Designing a minibinder against an archaeal ArsR-type protein

The target was an HTH arsR-type domain-containing protein from Candidatus Pacearchaeota.

Target sequence: MKDKSFFLQYLGDHPRIRILDFLMDNFALDFSMPQIAQGSSVAYTTLIEILPKLIKQEIIVETRKIGKSKLYKINLNNPIAKALFAIDIKLSEAAVQKEKIIV

Starting binder sequence: NKLKEIIKLIIDKIKELVDKYVEIKKKGTENTIDNIIKVKEEFIKEVIEEVGDEELVKKLFTEGKDENGNKPVPKGNKEVIEMAFKELKQ

Folding the sequences together gives this model.
């Protein structure tokens, strides 16, 4: 099964999880809301509803503005976000082991 | 031509990042997660500086395969981490 990350498979393929999966996969970069919607495959109207909640929880942080566009990234200084990232890394390790063992 | 050179530069730096991830995982300390974060942030800064075009870098790392099925660089951090784990299993 290669069309979804193990993060989505284990935690559920929901818009909030897609947003987190995308931002953690690109944790050293920040993005505008249109870029997040495109990269996470979440409708922009859905992202507008979800992102403010993740920002209030300090799991996602606004980093800068370029022109009128605000940019956002995952806040790996937040203990919950870091724990999710650690889970994502372990799931990536498991994915490699399954591909090698299955053969 | 110019895009091919940028892609080659990024691929070479990804190989260096993979080597750093391998070393971090070999040590297996309680700082593993923090060290992975640190070296990736340094990597991205270096790539953006050398390419000189942050939006192109974001595109190359975040977009999937093109219409011909070609993926110019590994997509996102998961693929780089998987490359490192595959090397450790060798």
């Amino acid at each position: 099964m290669k069309d979804k990350s193990f993060f989505l498979q284990y935690l559920g393929d929901h818009p909030r999880i897609r947003i987190l999966d995308f931002l953690m996969d690109n944790f050293a970069l920040d993005f505008s809301m249109p870029q997040i919607a495109q990269g996470s495959s979440v409708a922009y109207t859905t992202l507008i509803e979800i992102l403010p909640k993740l920002i209030k929880q300090e799991i996602i942080v606004e980093t800068r503005k370029i022109g009128k566009s605000k940019l956002y990234k995952i806040n790996l200084n937040n203990p919950i976000a870091k724990a999710l990232f650690a889970i994502d890394i372990k799931l990536s390790e498991a994915a490699v082991q399954k591909e090698k063992i299955i053969v | 031509n110019k895009l091919k050179e940028i892609i080659k530069l990024i691929i070479d730096k990804i190989k260096e990042l993979v080597d750093k991830y391998v070393e971090i995982k070999k040590k297996g300390t309680e700082n593993t997660i923090d060290n992975i974060i640190k070296v990736k942030e340094e990597f991205i800064k270096e790539v953006i500086e050398e390419v000189g075009d942050e939006e192109l870098v974001k595109k190359l790392f975040t977009e999937g395969k093109d219409e011909n099925g070609n993926k110019p660089v590994p997509k996102g951090n998961k693929e780089v981490i998987e490359m490192a784990f595959k090397e450790l299993k060798q």

All structures here were computed, and each outcome reflects a prediction about the interface, not a measured affinity.

The first design applied I37L/I48V to the starting binder, the initial reference. In binder helix 2, I37 rested against target F27, L76 and F85, while I48 grazed target L29. The pair was predicted to be severely damaging. No reliable binding pose emerged, so the cause is uncertain, but the hydrophobic patch may be sensitive to the shape of residue 37.

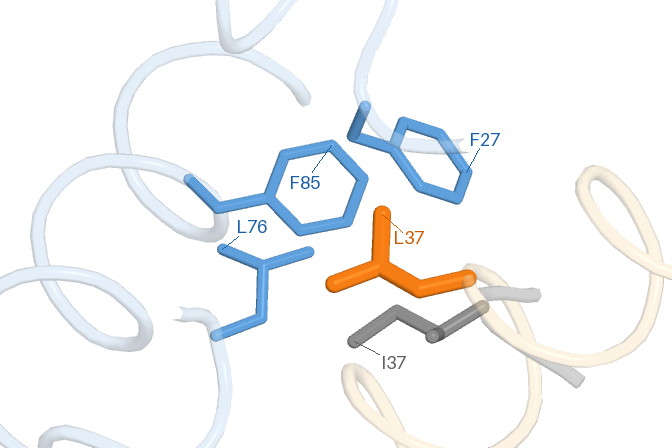
I37L overlaid on the reference pose near target F27, L76 and F85, with the old side chain gray, the new one orange and target residues blue. In every panel, a dashed line is a polar contact in that particular model; some don't hold up in repeat predictions, and the text doesn't count them.

I36L/F85L changed binder I36, which contacted target F85 and I89, and binder F85, which lay in helix 4 against target I89, S92, E93 and V96. This design was predicted to bind much more weakly. The pose shifted, leaving the leucines only brushing target F27 and V96, respectively. Both remained hydrophobic, so side-chain shape and size probably mattered.

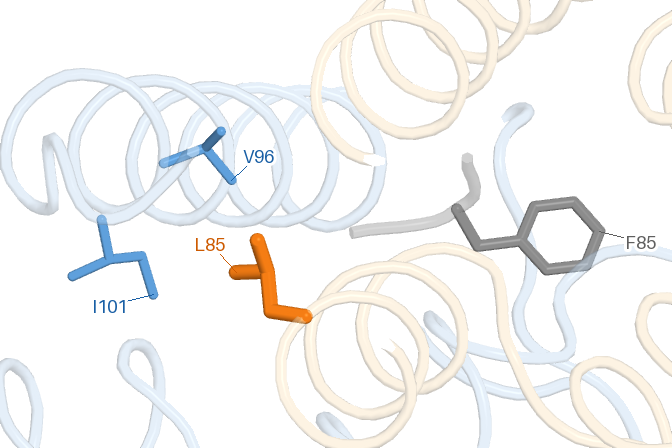
F85L near target V96 and I101, with the old binder overlaid on the new pose.

In Y21E/K86D, the binder residues replaced were Y21 in helix 1, which skimmed target F27, and K86, which leaned on target V96. The predicted damage was large. The binder could not be placed with confidence. An aspartate near target E99 might be repelled, although losing the tyrosine could also have disturbed the binder's fold.

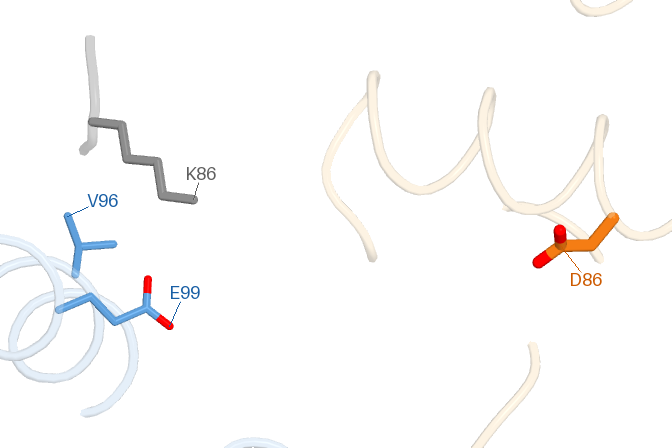
K86D overlaid on the reference pose near target V96 and E99.

F85L/K86E altered two neighbors in binder helix 4, both touching target V96, with the phenylalanine also covering target I89, S92 and E93. Weaker binding was predicted. Binder L85 found no consistent partner, E86 sat near the like charge of target E99, and binder N77 and K78 lost backbone hydrogen bonds to target D25. Reduced packing and repulsion may both have contributed.

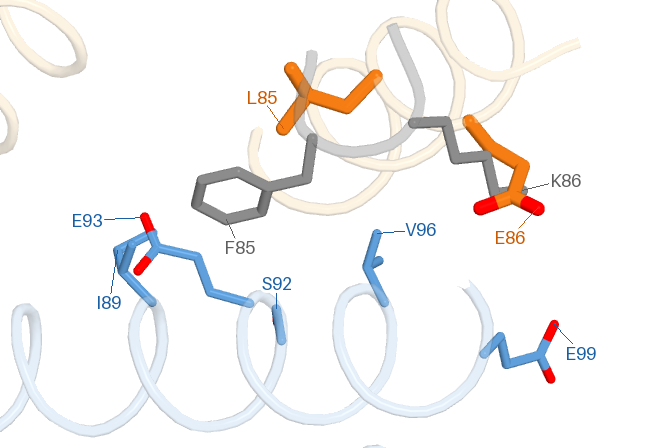
F85L/K86E with target I89, S92, E93, V96 and E99.

F61E/K86N replaced binder F61, in helix 3 and lightly touching target N26, along with the lysine against target V96. The combination was predicted to be highly damaging and gave no dependable pose. Putting a charge in place of an aromatic ring may have upset the binder's own packing, but this design could not separate the edits.

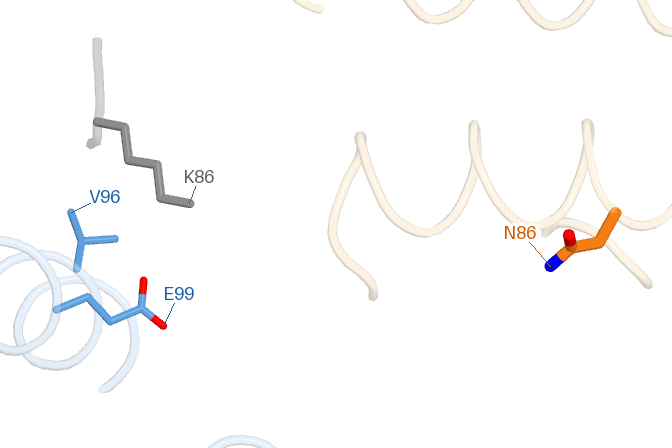
K86N overlaid on the reference pose near target V96 and E99.

E41G/K78P involved binder E41, which rested on target A28, and K78 in helix 4, which formed salt bridges with target D21 and D88, touched S5 and hydrogen-bonded to D25 through its backbone. Binding was predicted to be far weaker, with no clear pose. Proline has neither a positive charge nor a backbone NH, and both new residues can destabilize helices, any of which could explain this.

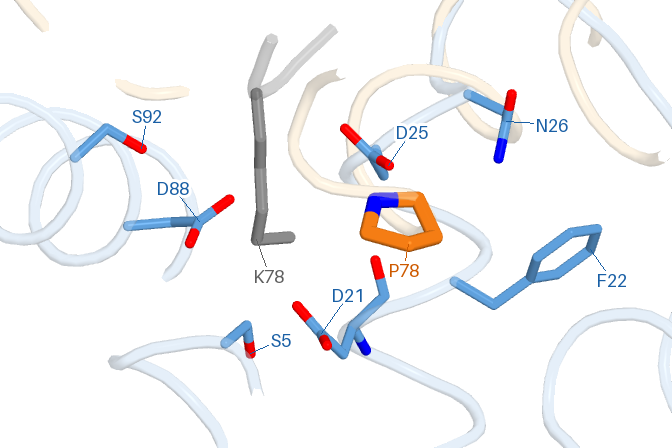
K78P overlaid on the reference pose near target S5, D21, D25 and D88.

K58Q/E63R fell within binder helix 3. K58 lay across target L29 and F31, near R64, and made a salt bridge and a hydrogen bond with target D30; binder E63 only grazed target Q38. These edits were predicted to be very damaging. With no trustworthy pose to inspect, the loss of the charge facing D30 is only a plausible explanation.

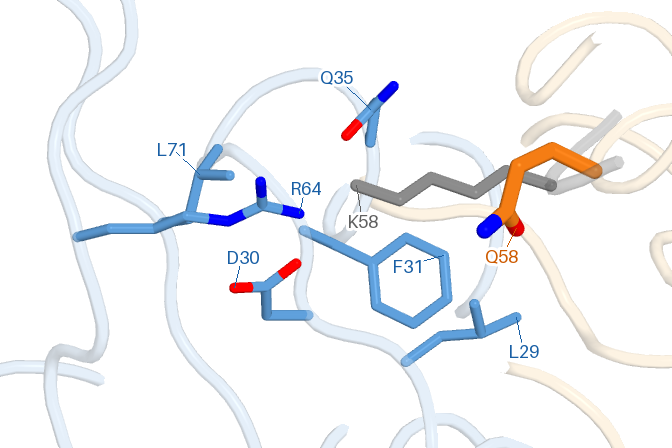
K58Q overlaid on the reference pose near target L29, D30, F31 and R64.

I44V/K89N shortened binder I44, which sat against target A28 and L29, and K89, which brushed target Q97 and K100. The pair was predicted to be advantageous and became the reference. Binder V44 kept both partners and N89 still skimmed target K100, while binder F85 lost contact with target S92. The contacts do not explain the gain, though removing a positive charge near K100 may have helped.

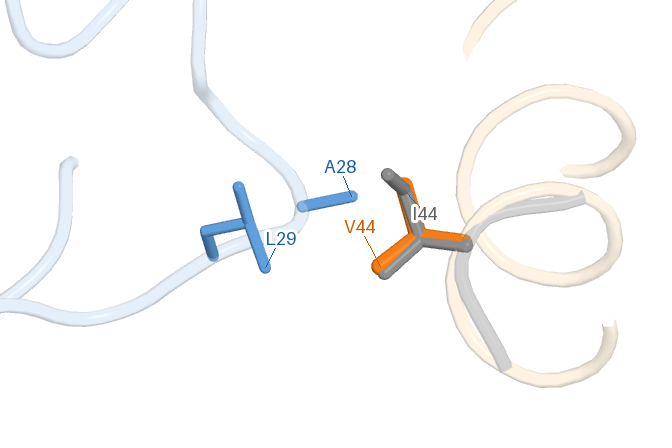
I44V with target A28 and L29.

I37W/N77F introduced two aromatic residues. Binder I37 had occupied the patch of target F27, L76 and F85, and binder N77 had touched target D25 and F27, with backbone hydrogen bonds to D25. The design was predicted to bind far more weakly. No convincing pose was found, perhaps because one or both rings were too bulky for this closely fitted region.

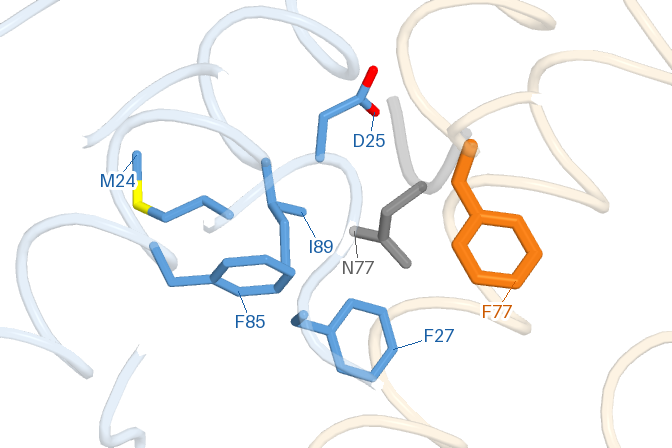
N77F with target M24, D25, F27, F85 and I89.

I33Y/K40G changed binder helix 2, where I33 contacted target K82, F85, A86 and I89, and K40 lay on target F27. Tighter binding was predicted, and both edits were carried into the reference. Binder Y33 rested on target A86 and I89, and G40 just brushed target F27 and A28. Binder I36 gained packing against target I89, and binder E41 formed a salt bridge with target K73. The helix may have settled more favorably, though neither edit was tested alone.

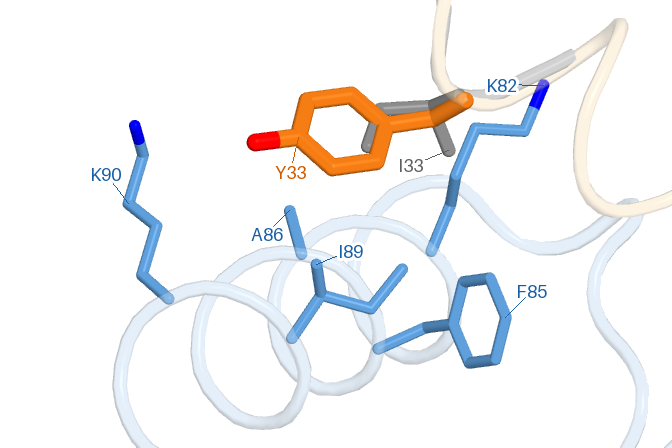
I33Y with target K82, F85, A86, I89 and K90.

K78R/E87L exchanged the binder lysine that bridged target D21 and D88, plus a glutamate with no regular target contact. It was predicted to be tolerated, with no real gain, and was not kept. Binder R78 retained both salt bridges, added one with target D25 and hydrogen-bonded to the target D21 backbone, while L87 stayed out of contact. This acidic site appeared to accept either positive residue.

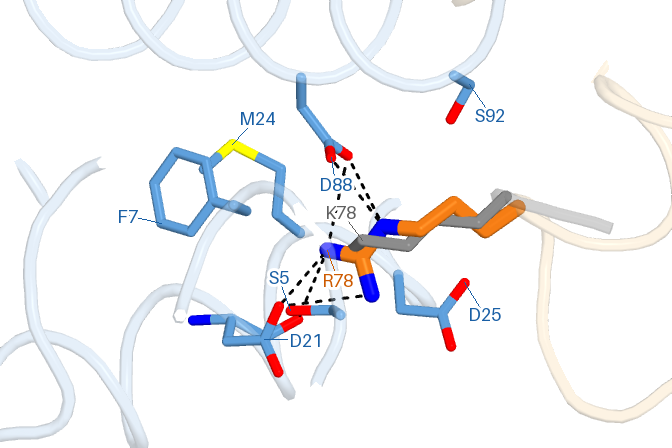
K78R with target D21, M24, D25 and D88.

Y33F/T62F edited binder Y33, against target A86 and I89, and T62, against target F22 and F31. The prediction was for much weaker binding. Binder F33 kept its partners and reached target K90, but F62 traded target F31 for G39, and binder F61 lost its packing on target L29. The larger residue at 62 may have displaced helix 3, although the missing tyrosine hydroxyl could not be ruled out.

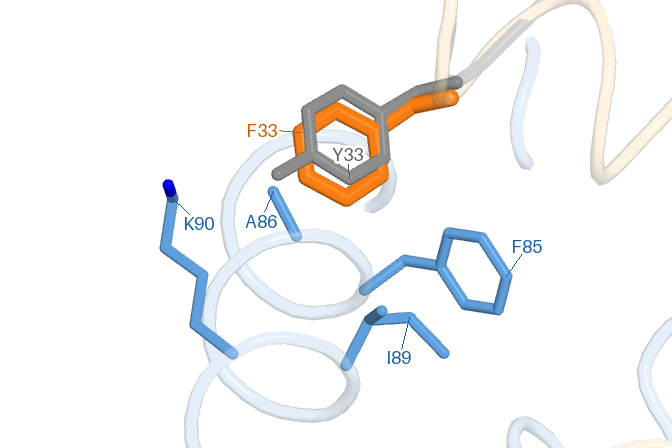
Y33F with target F85, A86, I89 and K90.

I37N/E41L swapped the polarity of two binder positions. I37 had nestled against target F27, L76 and F85, and E41 had touched target A28 and paired with K73. This was predicted to be severely damaging. The binder took a different pose in which neither new residue held a contact, probably reflecting the loss of a hydrophobic anchor, a salt bridge or both.

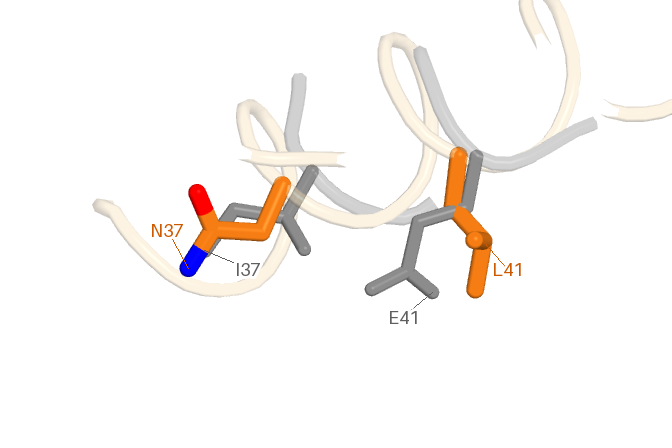
I37N/E41L, with the old binder overlaid on the new pose and no target residue near enough to draw.

E55P/K78R replaced binder E55, hydrogen-bonded to target Q35, and the lysine between target D21 and D88. Predicted binding weakened sharply. Binder R78 kept those salt bridges, but P55 made no lasting contact, and binder K58 and F61 lost packing on target F31 and L29, respectively. Since K78R had been tolerated earlier, proline was the likelier cause, removing the hydrogen bond and perhaps distorting helix 3.

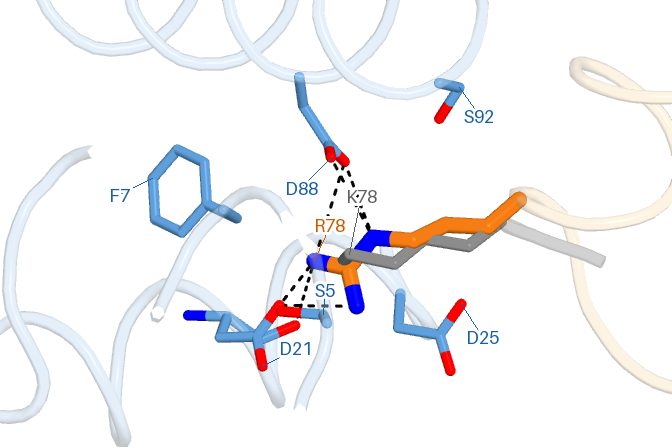
K78R with target S5, D21, D25 and D88.

Y33I/K78R restored isoleucine where binder Y33 met target A86 and I89, and again replaced the lysine facing target D21 and D88. Predicted binding was essentially unchanged, so the reference stood. Binder I33 contacted target K82, F85 and A86, and R78 paired with target D21, D25 and D88. Tyrosine therefore seemed dispensable, hinting that K40G mattered in the earlier gain.

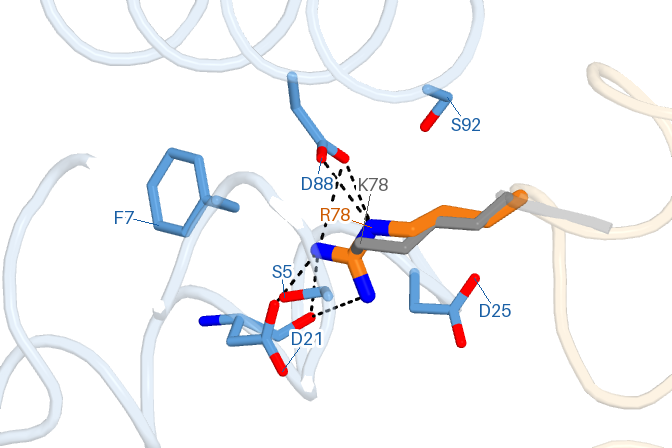
K78R with target S5, F7, D21, D25 and D88.

K58L/F85N changed binder K58, which engaged target L29, D30 and F31, and binder F85, which now lay on target E93, V96 and Q97. The edits were predicted to be highly damaging. Binder L58 held only target F31 and N85 only target E93, and the hydrogen bond from binder E55 to target Q35 disappeared. Losing a salt bridge and an aromatic surface likely loosened two separate regions.

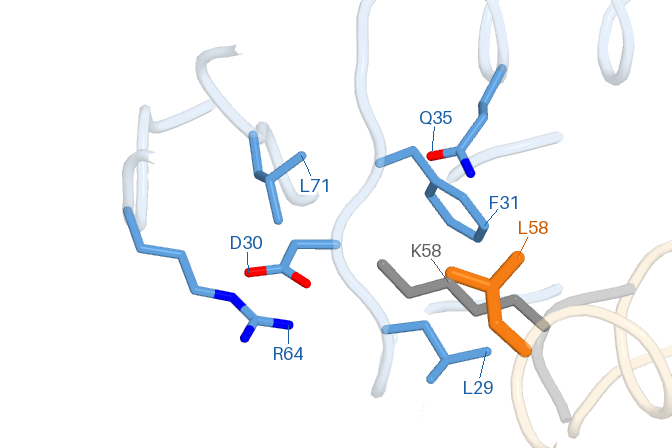
K58L with target L29, D30, F31 and Q35.

K75F/K86N removed two binder lysines, one in a loop grazing target D25 and one resting on target V96. The pair was predicted to be tolerated but no better, and was not adopted. Binder F75 had no stable partner, N86 brushed target V96 and K100, and binder N77 gained contact with target F85. Neither lysine looked essential, which pointed to F61E as the main problem in F61E/K86N.

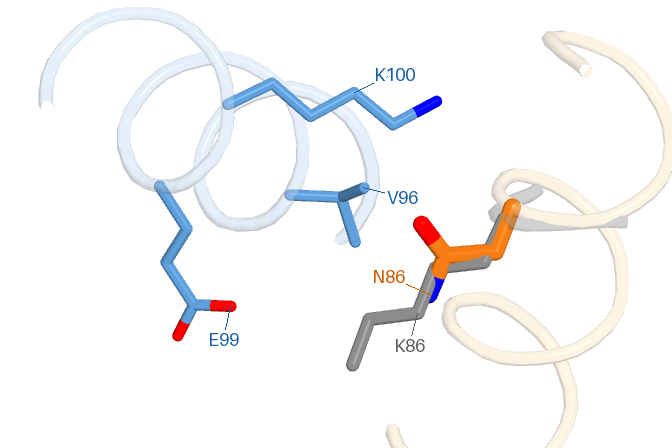
K86N with target V96, E99 and K100.

K78R/N89Q lengthened the binder residue bridging target D21 and D88 and the one skimming target K100. The design was predicted to bind about as tightly as the reference, which was retained. Binder R78 again added a salt bridge with target D25, and Q89 lightly touched target V96 and Q97. Lysine apparently already met the site's need for charge.

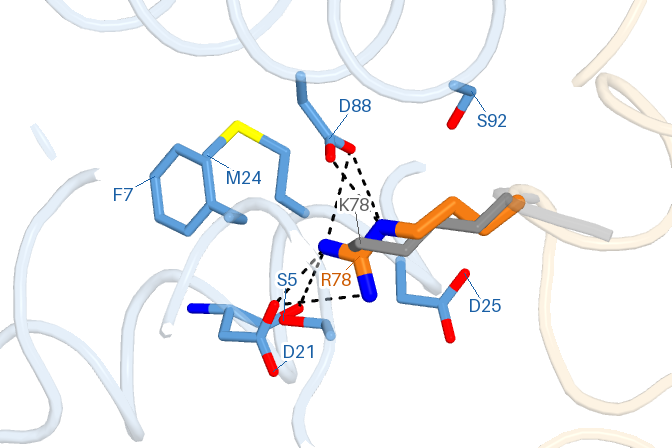
K78R with target D21, M24, D25, D88 and S92.

The best design overall carried I33Y/K40G/I44V/K89N. It had a confidently modelled interface and was predicted to bind much more tightly than the starting binder.

Final binder sequence: NKLKEIIKLIIDKIKELVDKYVEIKKKGTENTYDNIIKVGEEFVKEVIEEVGDEELVKKLFTEGKDENGNKPVPKGNKEVIEMAFKELNQ

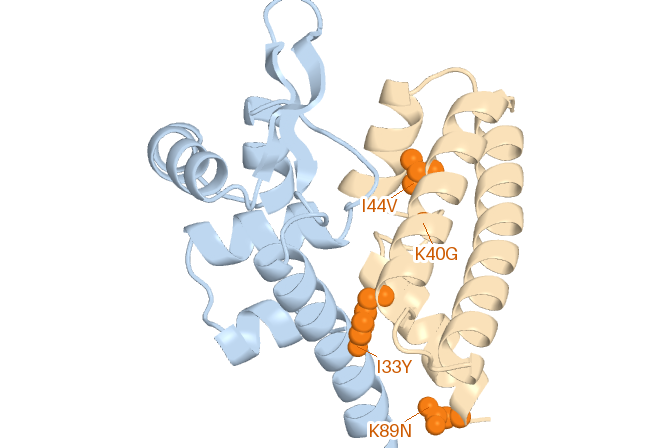
The final complex, with the target pale blue, the binder pale orange and side chains that differ from the start as orange spheres.

The predictions favored hydrophobic contacts supported by complementary charges, though paired edits leave individual roles inferred. In binder helix 2, they favored isoleucine at 36 against target F85 and I89, and at 37 against target F27, L76 and F85. Position 33 accepted tyrosine or isoleucine. Small residues at 40 and 44 suited the target loop from F27 to L29, with binder E41 reaching target K73.

In helix 3, the predictions favored keeping binder E55 for target Q35, K58 for target D30, F61 against target L29, and the compact T62 against target F22 and F31. In helix 4, they favored binder N77 beside target D25, lysine or arginine at 78 for target D21 and D88, and phenylalanine at 85 along the target helix bearing V96. Binder positions 75, 86, 87 and 89 allowed some variation.

Designs were predicted to suffer when they included proline at binder position 55 or 78, any tested replacement of I37, a neutral residue at 58, a smaller one at 85, an added aromatic ring at 62 or 77, or an acidic residue at 21, 61 or 86.